An exposed turn poses a chemical problem for an antibody: its charged groups and backbone amides are already well served by water, and a binder must replace what it displaces. This site, on a GIY-YIG domain-containing protein, combined such a turn with helical residues and a glutamine-rich strand.

Target sequence: MTINNQKSLNNELCKIKNKPPTWSLYIVQTRFGHWYTGITVDVARRIATHQAGKGAKNLKGKGPLMLIHQQQVGTKSDASKLEYAIKKLPRAKKEAYVAAFKEGVNTAEFVKS

Starting antibody Fv: VH: QVQLVQSGAELKKPGSSVKVSCKASGYTFTDDYMNWVKQAPGQGLEWIGRINTGTGKTHYNQDFKDKATLTVDKSTNTAYMELSSLRSEDTAVYYCARRDNQSLDDWGQGTLVTVSS VL: DIQMTQSPSTLSASVGDRVTITCKASENSLQPLSWYQQKPGKAPKLLIYGTTKLQTGVPSRFSGSGSGTDFTLTISSLQPDDFATYYCGQIHNYSFTFGQGTKVEVK

The predicted pose of the binder on its target:
């Protein structure tokens, strides 16, 4: 087997192993009733990290955390855009977004612009 | 363990009505949506509607909104579906199904309703 | 309401085959998709929720993928227990819509 054949095989294996992960958006409620919005590739693991005090600095000491919402988004870029849009919503509109998503209502208009 | 136990098979005449029950156990009944699904003989699954078991609010498939009425009895953890003005095309197995996380996670065993002259 | 179109409607396969079933939504609802298996005389059973996640007790030979309007159920190596009818389903605007079903039968 030539060096070129080995590189071609290794490149193909890398493509298989390097499928981009699907990013999710989530919202947690702190013990004080505040909502925190984040993105991750693994919601359950990220919540466990936050509960253990090893996550975001603004969540330290604010457990127990309650998962309010999660949704798959897609690319990190798309998830980051949604995260930014949701973070700027006032609490009542965040609640309306979550309720609409739960009912399968198209939520794109909640976060446009 | 979640269980949905439906009432038994019904043999009905055209023009009559039928009320199918779905008794839930193993979870908090008022936290979820109860869905109803029709499957005519040899056919696929057709969603009828759902009820928020905590609030009683309903949403129906347009094809069923004059046919089906969904209710709940919180005191017995039981959901009901009433079918009115039965016709032969209403002959089917009817399922209840509990929605969790935007999917229908738990299903009753089905209730055969036969409409025959 | 949306329409969910499955392909193929019927699929003949042998034990050991890789089986692929597609589900196309008539519009992007931004909702996850679920997959169900049904055997004759039995209630449907949830296989895949959240588009990609295996329900408890479902063998790892089942997998789900897709996004937007295009979704796929794959059985990597068909087993005798897998001859059944498969349905996709999704919530849109308070409603739940099933695909028309795909029957996987013995070749």
């Amino acid at each position: 087997m030539t060096i070129n054949n080995q590189k071609s095989l290794n490149n193909e294996l890398c493509k298989i192993k390097n499928k981009p992960p699907t990013w999710s958006l989530y919202i947690v409620q702190t013990r004080f009733g505040h909502w925190y919005t984040g993105i991750t590739v693994d919601v359950a693991r990220r919540i466990a990290t936050h509960q253990a005090g090893k996550g975001a600095k603004n969540l330290k000491g604010k457990g127990p955390l309650m998962l309010i919402h999660q949704q798959q988004v897609g690319t990190k870029s798309d998830a980051s855009k949604l995260e930014y849009a949701i973070k700027k919503l006032p609490r009542a509109k965040k609640e309306a977004y979550v309720a609409a998503f739960k009912e399968g209502v198209n939520t794109a208009e909640f976060v446009k612009s | 363990q979640v269980q949905l136990v439906q009432s038994g098979a019904e043999l009905k005449k055209p023009g009559s009505s039928v009320k199918v029950s779905c008794k839930a156990s193993g979870y908090t009944f008022t936290d979820d949506y109860m869905n109803w699904v029709k499957q005519a003989p040899g056919q696929g699954l057709e969603w009828i509607g759902r009820i928020n078991t905590g609030t009683g609010k309903t949403h129906y498939n347009q094809d069923f909104k004059d046919k089906a009425t969904l209710t709940v009895d919180k005191s017995t953890n039981t959901a009901y579906m009433e079918l009115s003005s039965l016709r032969s095309e209403d002959t089917a197995v009817y399922y209840c199904a509990r929605r969790d996380n935007q999917s229908l996670d738990d299903w009753g065993q089905g209730t055969l309703v036969t409409v025959s002259s | 309401d949306i329409q969910m179109t499955q392909s193929p409607s019927t699929l003949s396969a042998s034990v050991g085959d890789r089986v692929t079933i597609t589900c196309k939504a008539s519009e992007n609802s931004l909702q996850p998709l679920s997959w169900y298996q049904q055997k004759p005389g039995k209630a449907p059973k949830l296989l895949i929720y959240g588009t990609t996640k295996l329900q408890t007790g479902v063998p790892s030979r089942f997998s789900g993928s897709g996004s937007g309007t295009d979704f796929t159920l794959t059985i990597s190596s068909l087993q005798p227990d897998d001859f059944a009818t498969y349905y996709c389903g999704q919530i849109h605007n308070y409603s739940f819509t099933f695909g028309q079903g795909t029957k996987v039968e013995v070749k």

Residues were numbered sequentially along each chain. All structures and effects on binding came from prediction, and none from experiment.

At the start, heavy Y33 and R50 held target E103, while light CDR3 paired with the target backbone at E103 and G104. Target F101 lay against both chains. Each trial modified the reference, the best design up to that point.

## Trial 1: Both chains

The swaps were heavy Y33->A + heavy Q102->D + light N93->G. Y33 had hydrogen-bonded to target E103, Q102 had rested on target F101, and N93 had paired backbones with target G104. The modelled interface deteriorated sharply, and no reliable pose emerged. Losing a ring, adding a charge and loosening a backbone were all plausible, inseparable causes.

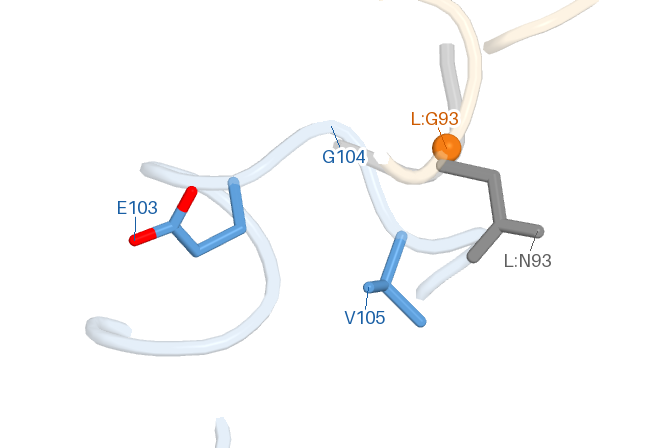
Light N93->G on the earlier pose near target E103, G104 and V105, with the old side chain gray, the new one orange and target residues blue. Dashes in these pictures mark polar contacts in a single prediction; a bond that most other predictions lack is treated as absent in the text.

## Trial 2: The CDR3 loops

In heavy R99->H + light I91->E + light Y94->Q, the outgoing residues had respectively bonded to the target K102 backbone, touched target G104, and covered target E103 and V105. The combination was expected to reduce affinity greatly. The binder could not be placed with confidence. An acid near E103 may have been repelled, though the shorter histidine or lost ring could also have mattered.

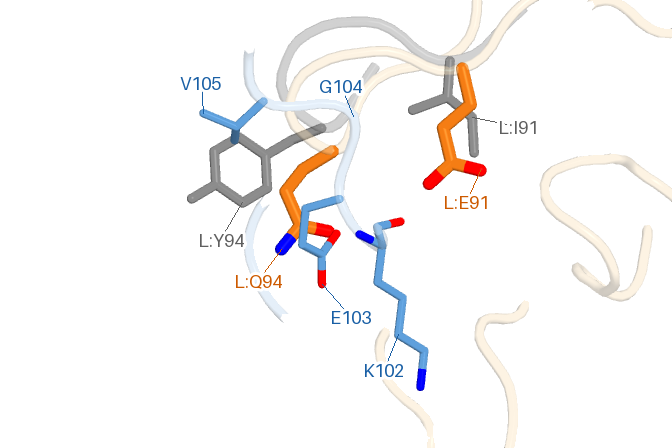
Light Y94->Q and I91->E on the earlier pose, with target K102 through V105.

## Trial 3: Light 30

Light L30->N replaced a leucine that only grazed target F101 and N106 through A108. The modelled interface improved, and this became the reference. The asparagine merely brushed F101, but heavy R99 gained a salt bridge to target E103, which light I91 now also touched. The benefit therefore seemed indirect, perhaps through better seating of the loops.

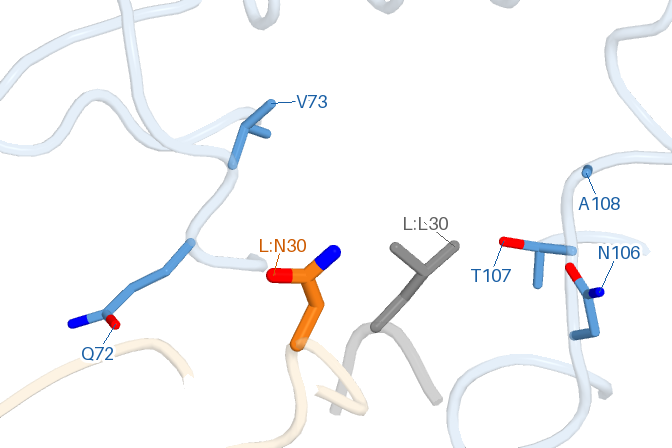
Light L30->N beside target Q72, N106, T107 and A108.

## Trial 4: Light 50 and 94

Next came light G50->R + light Y94->W. The glycine had made no lasting contact; the tyrosine had covered target E103 and V105 and paired with the E103 backbone. Together the swaps were expected to enhance affinity, and both were kept.

W94 preserved those contacts, while light R50 reached target Q70. Hydrogen bonds also appeared from heavy Q102 to the target F101 backbone, light Q31 to the target V105 backbone, and the light N28 backbone to target N106. Reaching the strand may have steadied the complex, but neither swap was tested alone.

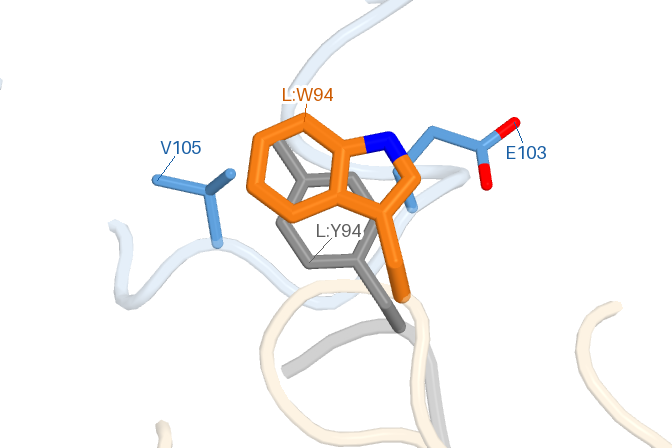
Light Y94->W with target E103 and V105.

## Trial 5: Heavy 102

Heavy Q102->I removed an amide that bonded to the target F101 backbone and lay against F101 and K102. Predicted affinity fell steeply, with no trustworthy pose. Isoleucine cannot make that bond, and its branching near the backbone probably suited the space poorly.

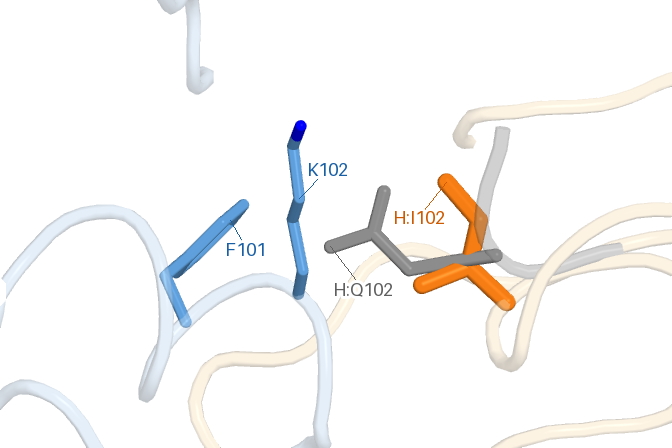
Heavy Q102->I on the earlier pose, beside target F101 and K102.

## Trial 6: Light 52

Light T52->Y enlarged a residue that had scarcely reached target Q72. The modelled interface deteriorated. The tyrosine did settle against Q72, so added contact was no guarantee of benefit; a bulky ring may have covered the polar amide without compensating it.

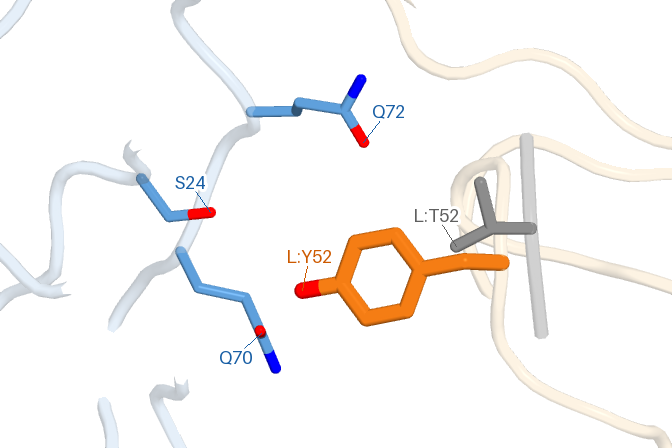
Light T52->Y near target S24, Q70 and Q72.

## Trial 7: Heavy 99

Heavy R99->K kept the charge of a residue that bonded to the target K102 backbone and formed a salt bridge with target E103. This swap was expected to reduce affinity. Lysine held no steady contact, although heavy N101 picked up a hydrogen bond to E103. Arginine's reach and branched donor group apparently mattered beyond its charge.

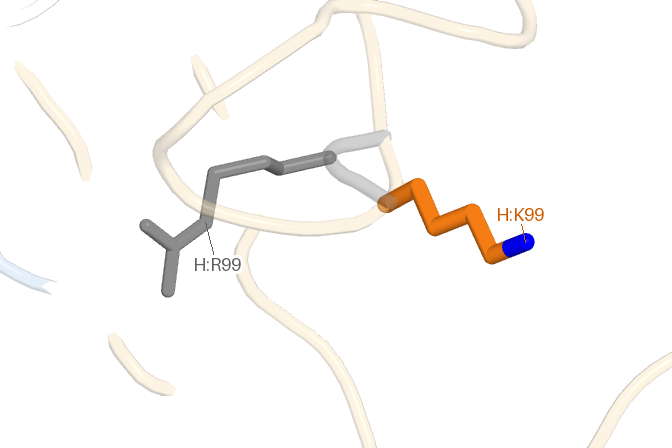
Heavy R99->K, with the old binder laid onto the new pose and no target residue near enough to draw.

## Trial 8: Light 31

Light Q31->N shortened a side chain that bonded to the backbone of target F101 and V105 and pressed against F101 and G104. A severe deterioration of the modelled interface followed, leaving no credible pose. The same amide, one methylene shorter, probably could not reach its partners.

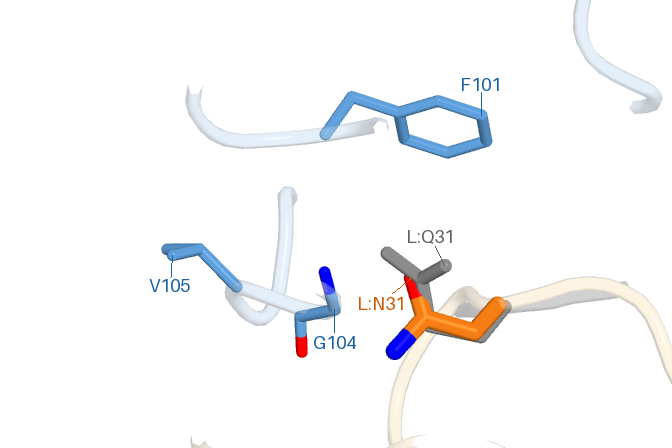
Light Q31->N on the earlier pose, with target F101, G104 and V105.

## Trial 9: Heavy CDR3 and light CDR1

This trial combined heavy Q102->R + light S29->P + light N30->Q. Q102 had engaged target F101 and K102, S29 had skimmed target V105 and N106, and N30 by now bonded to N106. A large reduction in affinity was expected.

The binder shifted. Q30 bonded to the target Q72 backbone, but R102 and P29 made only glancing contact, and heavy Y33 and R99 lost their hydrogen bonds to target E103 and K102. The new contacts seemingly could not repay a weakened hold on that region.

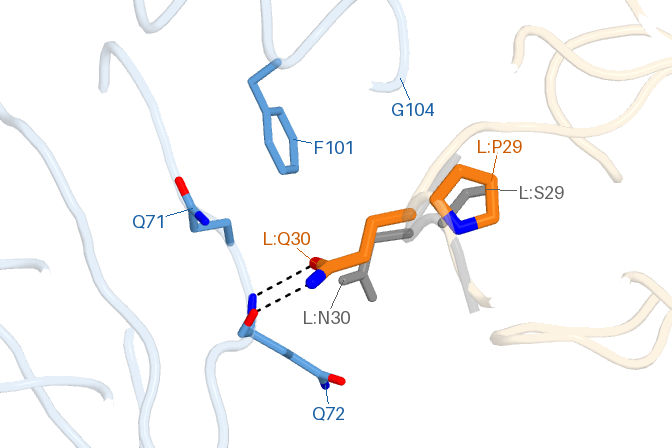
Light N30->Q and S29->P near target Q71, Q72, F101 and G104, with the old binder laid onto the new pose.

## Trial 10: Heavy 34 and light 91

Heavy M34->I + light I91->L changed one residue without steady target contact and another lying against target E103 and G104. The modelled interface was essentially unchanged, so the reference stayed. Leucine made the same contacts, suggesting that either aliphatic shape fitted, although heavy Q102 slipped off target K102.

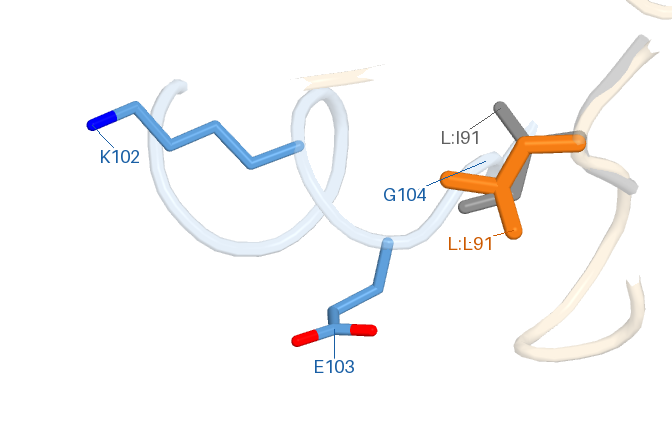
Light I91->L beside target K102, E103 and G104.

## Trial 11: Light 30 and 94

Light N30->S + light W94->H replaced a hydrogen-bond partner of target N106 and the ring over target E103 and V105. Expected affinity held about level, and neither swap was adopted. The pose moved, losing bonds to N106 and that of heavy Q102 to target F101, which suggested these were dispensable. Histidine retained the packing and backbone pairing of tryptophan.

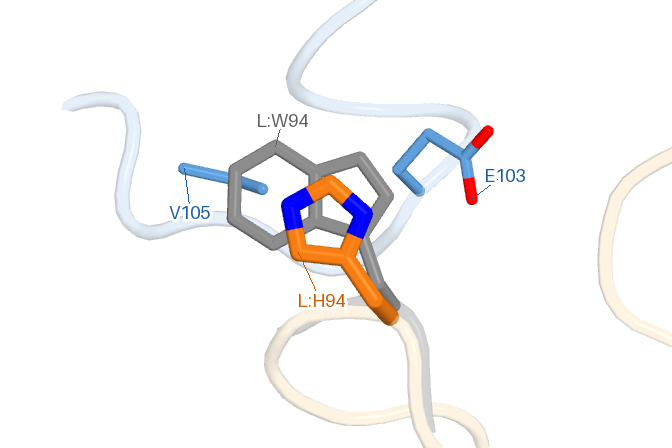
Light W94->H with target E103 and V105, the old binder laid onto the new pose.

## Trial 12: Light 28 and 30

Light N28->L + light N30->A altered residues that both bonded to target N106, N28 through its backbone. The modelled interface deteriorated. In a shifted pose, L28 met target A108, A30 made only faint contacts, and light T52 bonded to target Q72. Since the N106 bonds had vanished harmlessly in trial 11, their loss alone was an unlikely explanation; this loop may prefer polar residues.

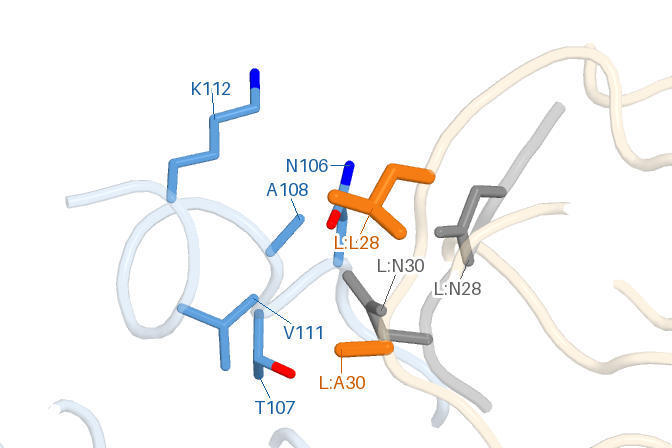
Light N30->A and N28->L near target N106, T107 and A108.

## Trial 13: Light 92

Light H92->E introduced an acid where histidine had lightly brushed target E103 and G104. It was expected to reduce affinity. The contacts remained equally faint and did not explain the result, though repulsion from E103 could have acted without touching.

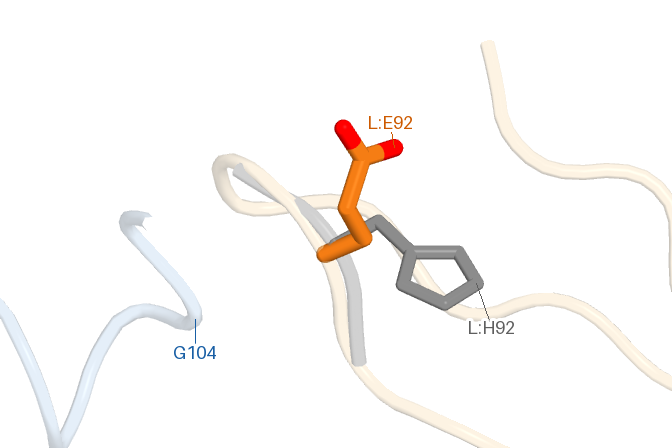
Light H92->E near target G104, with the old binder laid onto the new pose.

## Trial 14: Heavy 33, light 52 and 94

The swaps were heavy Y33->F + light T52->D + light W94->Y. Y33 had hydrogen-bonded to target E103, T52 had grazed target Q72, and W94 had covered target E103 and V105. The modelled interface improved, making this the new reference.

F33 lay against E103 without a hydroxyl, D52 hydrogen-bonded to Q72, and Y94 kept the existing contacts. The bonds of heavy Q102 and light N28 disappeared. A small acceptor plausibly suited Q72 better than the ring of trial 6, but no swap could be credited individually.

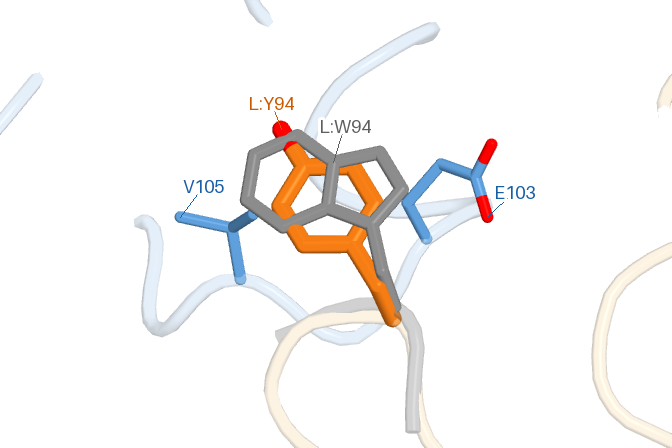
Light W94->Y against target E103 and V105.

## Trial 15: Heavy 55 and light 29

Heavy T55->D + light S29->T involved peripheral residues, of which only S29 even brushed the target, at N106. Predicted affinity stayed much the same, and the reference stood. Neither replacement made steady contact. Light P32 left target F101 and light D52 lost its bond to target Q72, so that bond was apparently not decisive.

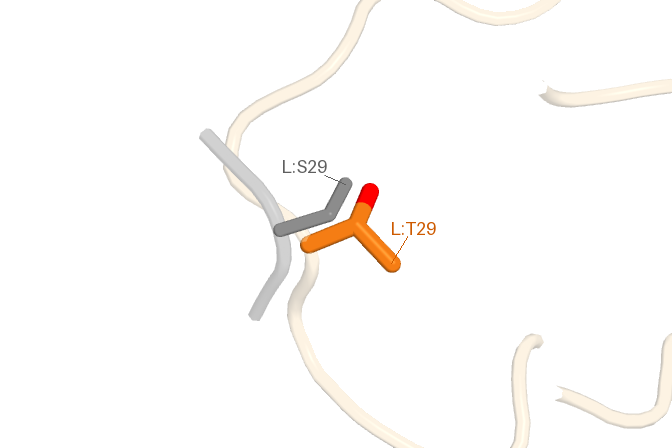
Light S29->T, with no target residue close enough to draw.

## Trial 16: Heavy 33, light 50 and 94

In heavy F33->L + light R50->Y + light Y94->F, F33 had rested on target E103, R50 had touched target Q70 and bonded through its backbone to target Q72, and Y94 had covered E103 and target V105. The set was expected to reduce affinity. L33 hardly reached E103, and Y50 kept only the Q70 contact. Because F94 preserved its contacts, the other swaps were the likelier causes.

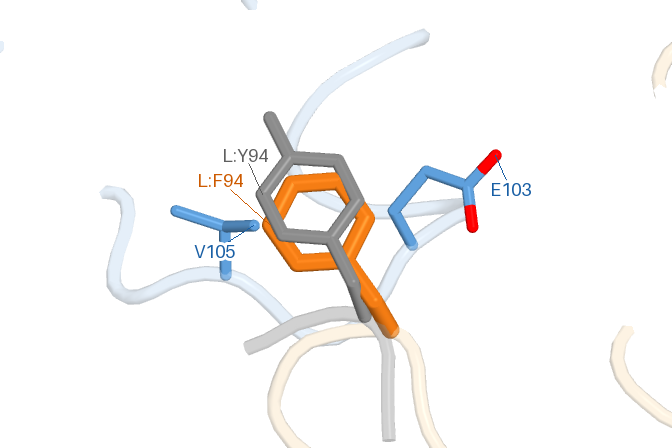
Light Y94->F beside target E103 and V105.

## Trial 17: Heavy 102

Heavy Q102->V replaced a glutamine that now simply rested on target F101. The modelled interface deteriorated. Valine touched target K102 instead, and light P32 also lost F101. As with isoleucine, early branching probably fitted worse than glutamine's slender chain.

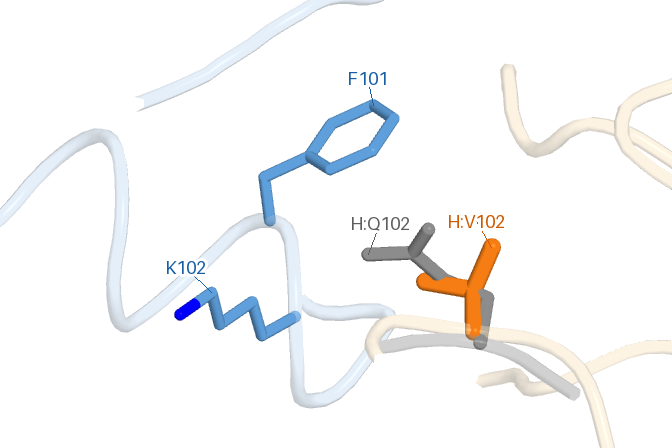
Heavy Q102->V near target F101 and K102.

## What the target wanted

The best design came from trial 14 and carried heavy Y33->F + light L30->N + light G50->R + light T52->D. It was predicted to bind far better than the start, with moderate confidence in its interface.

Final sequences: VH: QVQLVQSGAELKKPGSSVKVSCKASGYTFTDDFMNWVKQAPGQGLEWIGRINTGTGKTHYNQDFKDKATLTVDKSTNTAYMELSSLRSEDTAVYYCARRDNQSLDDWGQGTLVTVSS VL: DIQMTQSPSTLSASVGDRVTITCKASENSNQPLSWYQQKPGKAPKLLIYRTDKLQTGVPSRFSGSGSGTDFTLTISSLQPDDFATYYCGQIHNYSFTFGQGTKVEVK

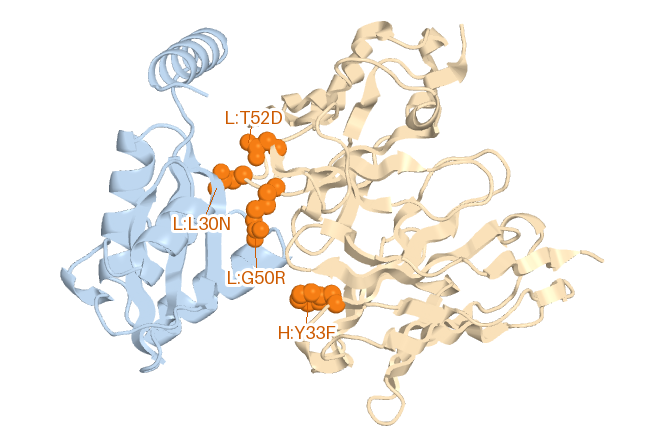
The final complex, with the target pale blue, the binder pale orange and side chains differing from the start as orange spheres.

The predictions favored a hold centered on target F101 through V105. Target E103 was served by arginines at heavy 50 and 99, a ring at heavy 33 and an aliphatic residue at light 91. Around F101, they favored glutamines at light 31 and heavy 102. Light 93 and 94 supplied backbone pairing, and several different rings preserved the contacts at 94. Asparagine was preferred to leucine at light 30, while light R50 and D52, each supported only in combination, extended the interface to target Q70 and Q72.

The predictions disfavored lysine at heavy 99, a shorter amide at light 31, branched hydrophobic residues at heavy 102, tyrosine at light 52 and an acid at light 92, near target E103.